Q: What surface does the binder cover? The target is the sulfurtransferase TusA from Alphaproteobacteria, and the binder is a nanobody.

Target sequence: MKYAVENKEIILDTSGTECPIPVLKARKLSQNLKDGCIVKVIATDPLAEVDFKHYCEQSQYIYLDCKKEKEKFIIRYKFKKKSS

Starting nanobody: QVKLEESGGGLVQAGRSLRLSCAASEHLSSIDAMGWFRQAPGKERESVAVIIISSGVTSYADSVKGRFTISRDNAKKTLYLQMNSLKPEDTAVYYCAARRRDGGSRLSWGQGTQVTVSS

A: It covers a helical face of TusA, from Leu47 to Glu57, and nearby loop residues including Cys19 and Pro46. Numbering is sequential along each chain, with no antibody scheme. Every structure and change in binding here is computed, not measured. Each design is compared with the template, the best design so far.

Q: What does Ser59→Tyr do? This binder CDR2 serine hydrogen-bonds to target Glu49 and rests against it and Val50.

A: The design ranks far worse, with no reliable binding pose predicted. A bulky ring probably cannot fit where the small hydroxyl meets the carboxylate.

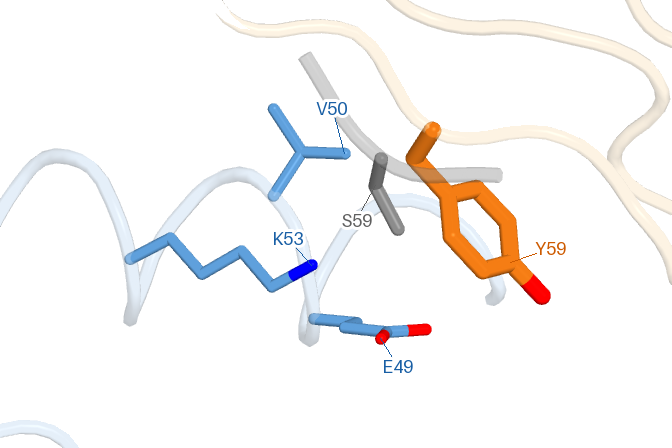
Ser59→Tyr beside target Glu49, Val50 and Lys53, with the old side chain gray, the new one orange and target residues blue. Dashes in these pictures mark polar contacts in a single prediction; the text goes by what most predictions agree on, which may be fewer bonds.

Q: And Arg101→Ile, at a CDR3 residue with no consistent target contact?

A: It ranks better and becomes the template. Isoleucine makes no lasting contact either, so the contacts do not explain the gain.

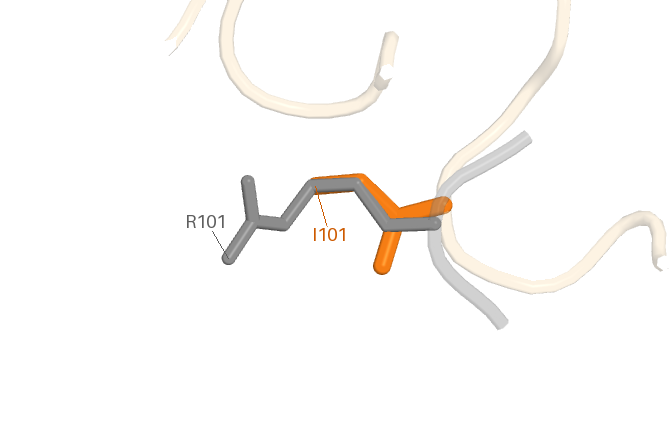
Arg101→Ile, with no target residue near enough to draw.

Q: CDR2 Ser55 hydrogen-bonds to target His54. How does Ser55→Thr fare?

A: Far worse than the template, and its placement is uncertain. Threonine keeps the hydroxyl, but its extra methyl may crowd the site or turn that hydroxyl away.

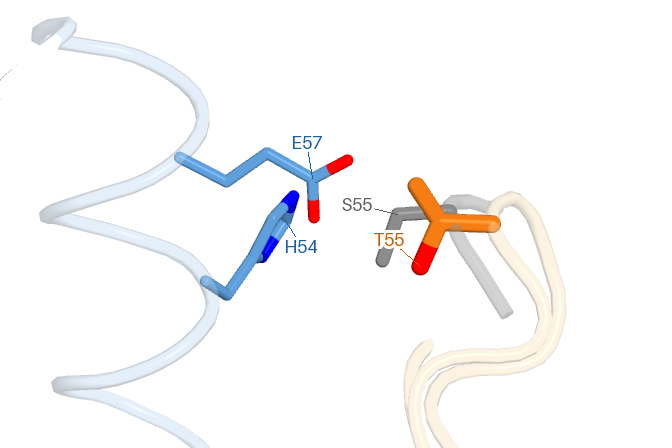
Ser55→Thr near target His54 and Glu57.

Q: What about Ile52→Val? This CDR2 isoleucine lies against target Val50 and His54.

A: That design ranks far worse. No dependable pose emerges; perhaps valine loses some of isoleucine's reach while keeping its branched bulk near the backbone.

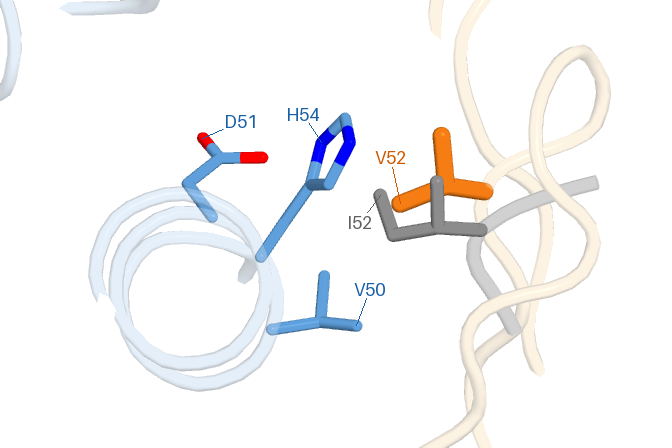
Ile52→Val near target Val50, Asp51 and His54.

Q: And Ile52→Gly, removing the side chain that meets those two residues?

A: It ranks far better, giving a new template that also carries Ile101. Gly52 only grazes target Val50, but contacts shift elsewhere. Binder Ala33 meets target Leu47, binder Arg45 forms a backbone hydrogen bond with target Lys68, and binder Ser47 hydrogen-bonds to target Glu49. Binder Glu44 loses an unfavorable approach to the like-charged target Glu71. In exchange, Ser55 gives up its hydrogen bond to His54, and Ser59 its contact with Val50.

Removing the side chain, or freeing the backbone, may let the nanobody settle in a way that neither isoleucine nor valine allows.

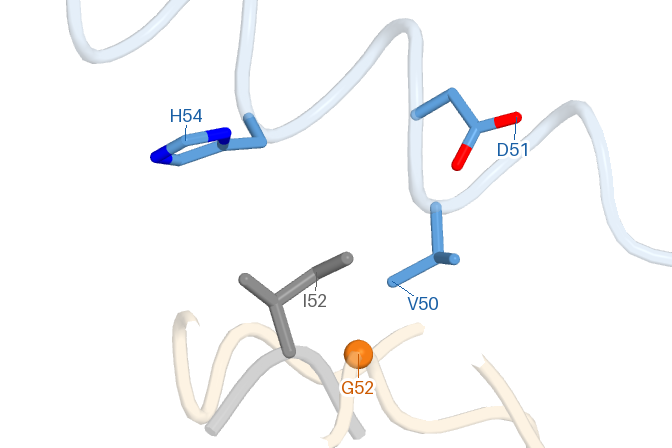
Ile52→Gly near target Val50, Asp51 and His54.

Q: In this template, CDR3 Leu107 sits against target Pro46. What follows from Leu107→Arg?

A: The ranking is far worse, and the complex has no clear arrangement. A long, charged side chain is probably a poor partner for proline's nonpolar ring.

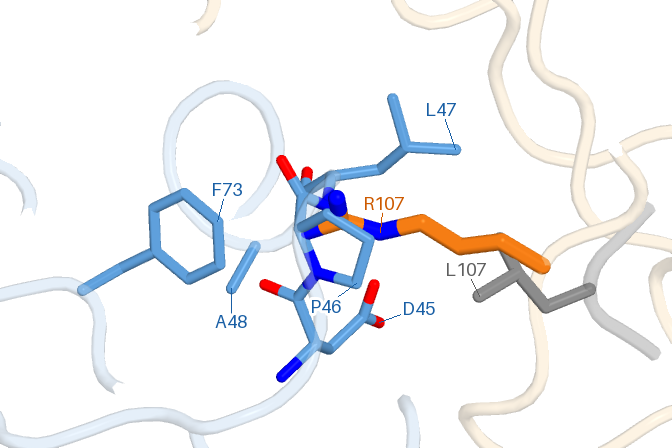
Leu107→Arg laid onto the template's pose, near target Asp45, Pro46 and Leu47.

Q: CDR3 Arg99 forms salt bridges with target Asp45 and Asp51 and leans on Cys19 and Leu47. What does Arg99→Val do?

A: It ranks far worse, without a trustworthy pose. Valine is short and neutral, so it presumably leaves the aspartates without their positive partner.

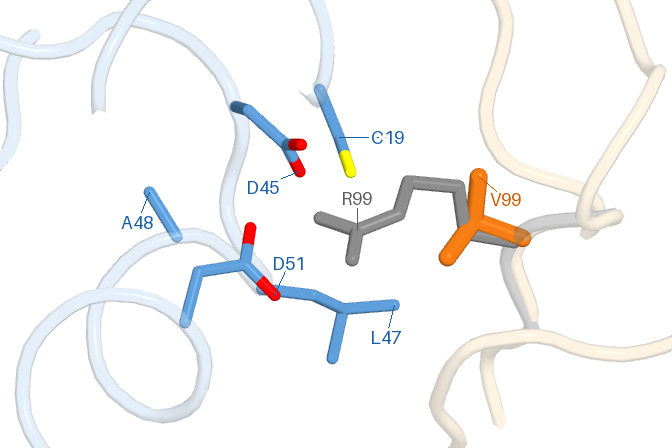
Arg99→Val laid onto the template's pose, near target Cys19, Asp45, Leu47 and Asp51.

Q: How about Leu107→Phe, at the leucine touching target Pro46?

A: This ranks far worse too, and the binder cannot be placed with confidence. Since arginine and phenylalanine both lose, greasiness alone seems insufficient; leucine's size and shape probably matter.

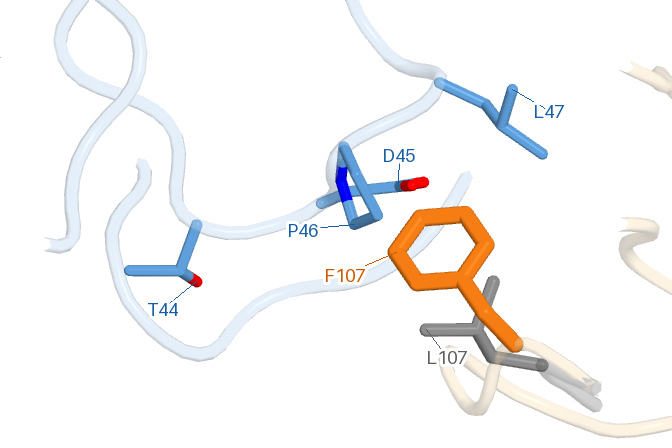
Leu107→Phe laid onto the template's pose, near target Asp45, Pro46 and Leu47.

Q: What happens with Arg99→Tyr, replacing the partner of target Asp45 and Asp51?

A: The design ranks far worse and yields no convincing complex. Tyrosine offers length and a hydrogen-bond donor, but these apparently cannot replace a positive charge.

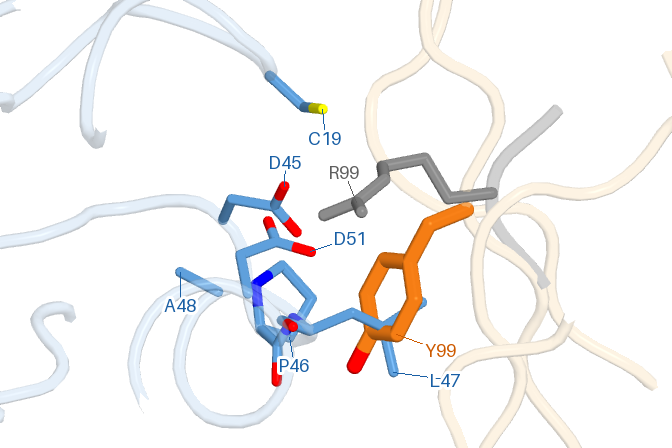
Arg99→Tyr laid onto the template's pose, near target Cys19, Asp45, Leu47 and Asp51.

Q: And Arg99→Ser, a small polar residue at the same salt-bridging position?

A: Again it ranks far worse, with the pose unresolved. Serine is uncharged and probably too short to reach the aspartates or cover target Leu47.

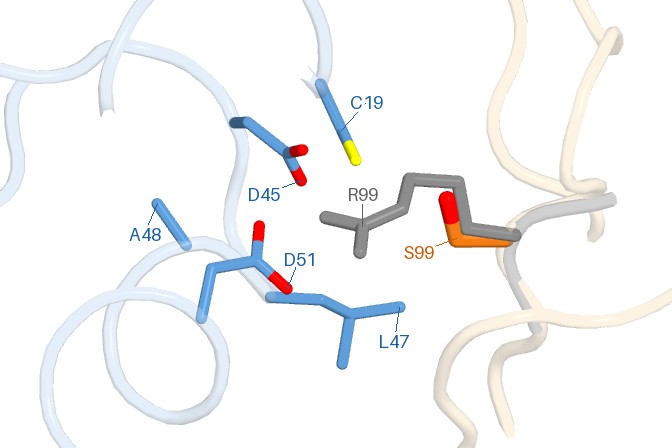
Arg99→Ser laid onto the template's pose, near target Cys19, Asp45, Leu47 and Asp51.

Q: CDR1 Ala33 touches target Leu47. Where does Ala33→Tyr rank?

A: Far worse, and no binding arrangement is well supported. A gap that suits a methyl group likely has no room for an aromatic ring.

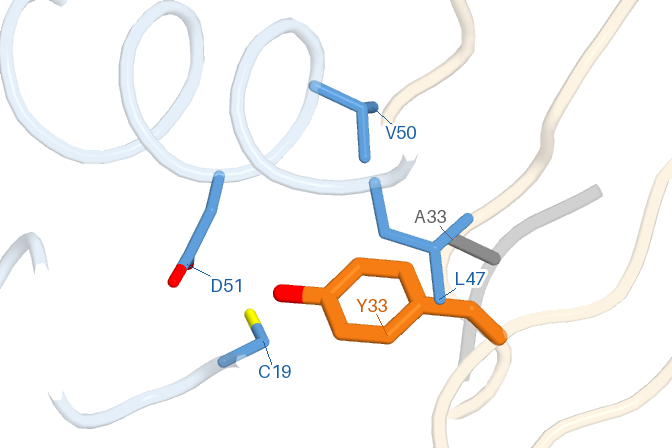
Ala33→Tyr near target Cys19, Leu47, Val50 and Asp51.

Q: What of Arg99→Phe, where arginine contacts target Cys19, Leu47 and the aspartates?

A: It ranks far worse, leaving the placement in doubt. Small, branched and aromatic replacements all lose here, and all are neutral, which suggests the site needs a positive charge on a long arm.

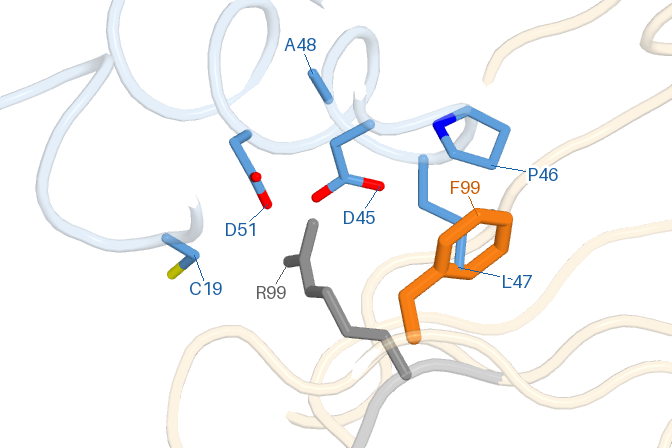
Arg99→Phe laid onto the template's pose, near target Cys19, Asp45, Leu47 and Asp51.

Q: CDR2 Val57 nestles among target Val50, Lys53, His54 and Glu57. What does Val57→Arg give?

A: A design that ranks far worse and has no credible pose. Arginine could in principle pair with Glu57, but it may disrupt a snug fit and bring positive charge too near Lys53.

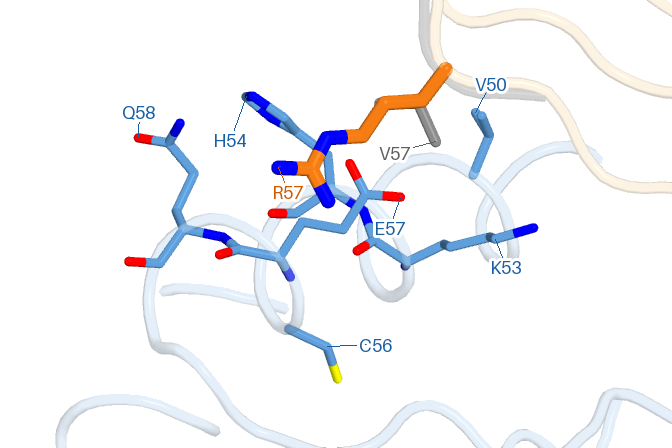
Val57→Arg laid onto the template's pose, near target Val50, Lys53, His54 and Glu57.

Q: And Ile51→Asn, at a CDR2 residue that only brushes target Val50?

A: It ranks far worse. Asparagine brushes Val50 as well, but binder Val57 loses contact with target Glu57, and binder Arg106 loses its hydrogen bond to the backbone of target Cys19. This position usually faces a nanobody's core, so a polar residue may unsettle the loops from beneath.

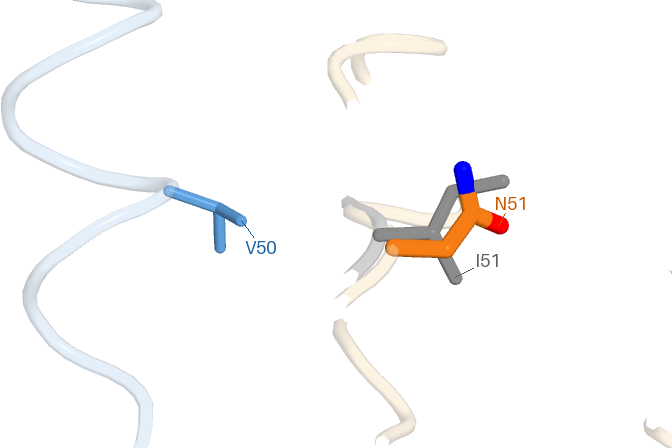
Ile51→Asn near target Val50.

Q: CDR2 Thr58 makes a backbone hydrogen bond with target Lys53. How does Thr58→Ala do?

A: The mutation ranks far worse, with no firm pose. Alanine keeps the backbone, so that bond does not explain the loss. Its small side chain may support the local structure less well.

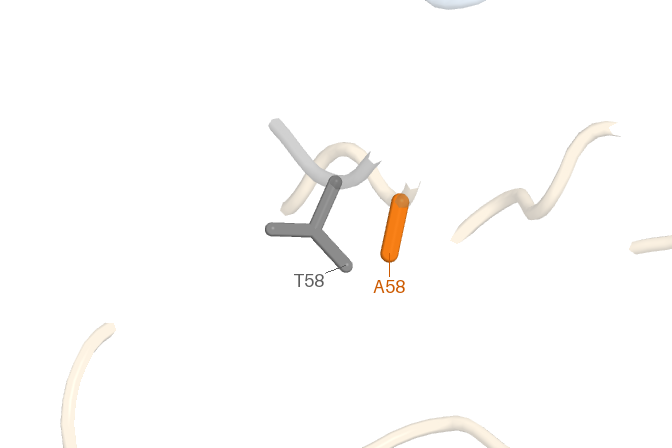
Thr58→Ala, with no target residue near enough to draw.

Q: The binder's own Val50, in CDR2, contacts target Leu47, Glu49 and Val50. What about Val50→Thr?

A: It ranks worse. Threonine keeps the contact with Leu47 but loses the others. Its shape resembles valine's, so the likely cost is a hydroxyl facing a largely nonpolar patch.

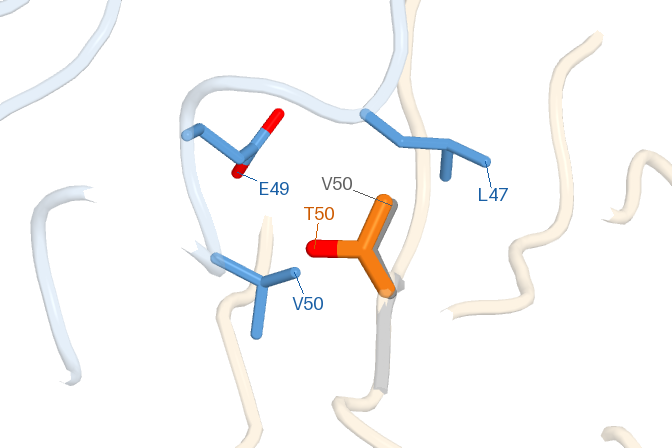
Binder Val50→Thr near target Leu47, Glu49 and Val50.

Q: What does Thr58→Arg do at the residue whose backbone bonds to target Lys53?

A: It ranks about the same, and the template stays. The backbone hydrogen bond survives. Threonine itself is evidently not required, although why arginine serves and alanine does not remains unclear.

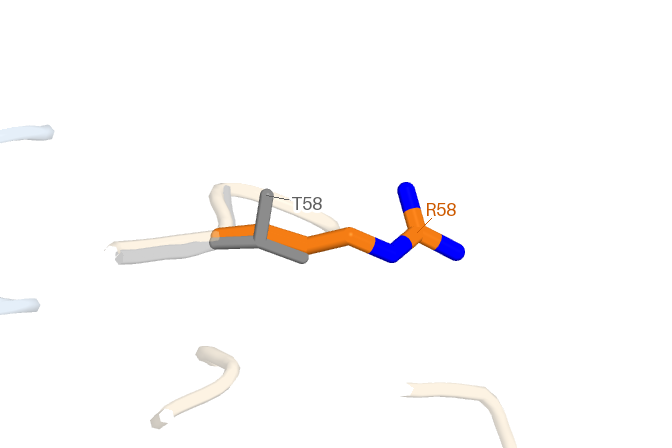
Thr58→Arg, with no target residue near enough to draw.

Q: And Met34→Ile, at a CDR1 residue that scarcely reaches target Leu47?

A: That ranks far worse, with no reliable placement. So slight a contact explains little. This side chain normally points into the nanobody's core, where branching might displace CDR1.

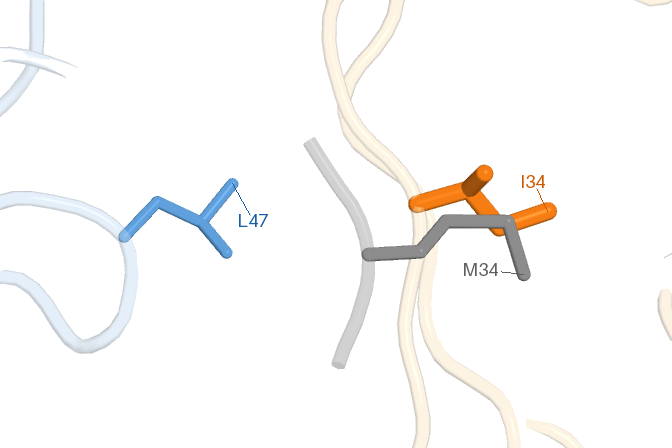
Met34→Ile near target Leu47.

Q: Which design is best overall?

A: The one carrying Arg101→Ile and Ile52→Gly. It ranks far better than the start, though its predicted interface is only moderately confident.

Final nanobody: QVKLEESGGGLVQAGRSLRLSCAASEHLSSIDAMGWFRQAPGKERESVAVIGISSGVTSYADSVKGRFTISRDNAKKTLYLQMNSLKPEDTAVYYCAARRIDGGSRLSWGQGTQVTVSS

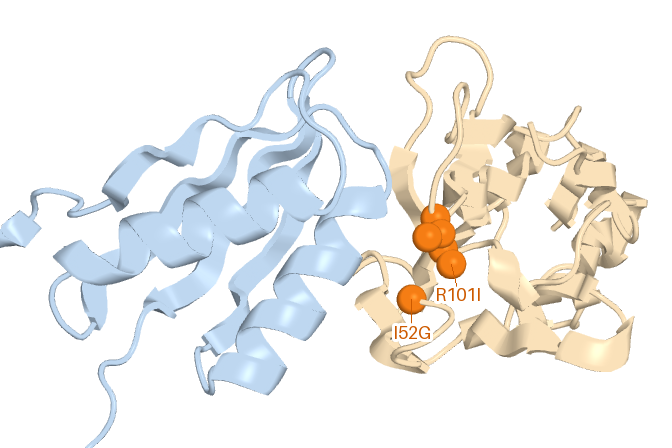
The final complex, with the target pale blue, the binder pale orange and the side chains changed from the start as orange spheres.

Q: What does this target want from a binder?

A: The predictions favor a close nonpolar fit around target Pro46, Leu47 and Val50. The binder supplies it with small Ala33, compact Val50 and Val57, and Leu107, alongside framework Phe37 and Trp109.

They also favor well-placed charges and hydrogen bonds. Binder Arg99 pairs with target Asp45 and Asp51, and small Ser59 bonds to target Glu49. Binder Ser47 also bonds to Glu49, while binder Arg106 and Glu44 pair with target Glu18 and Lys68 respectively, though no mutation tests those residues.

Glycine is preferred at binder position 52 and isoleucine over arginine at 101, while 58 accepts threonine or arginine but not alanine. The changes to avoid are neutral residues at 99, added bulk at 33, 57, 59 or 107, and polar replacements at 50 or 51. Even modest swaps can be costly, as with isoleucine at 34, valine at 52 and, before Gly52 is introduced, threonine at 55.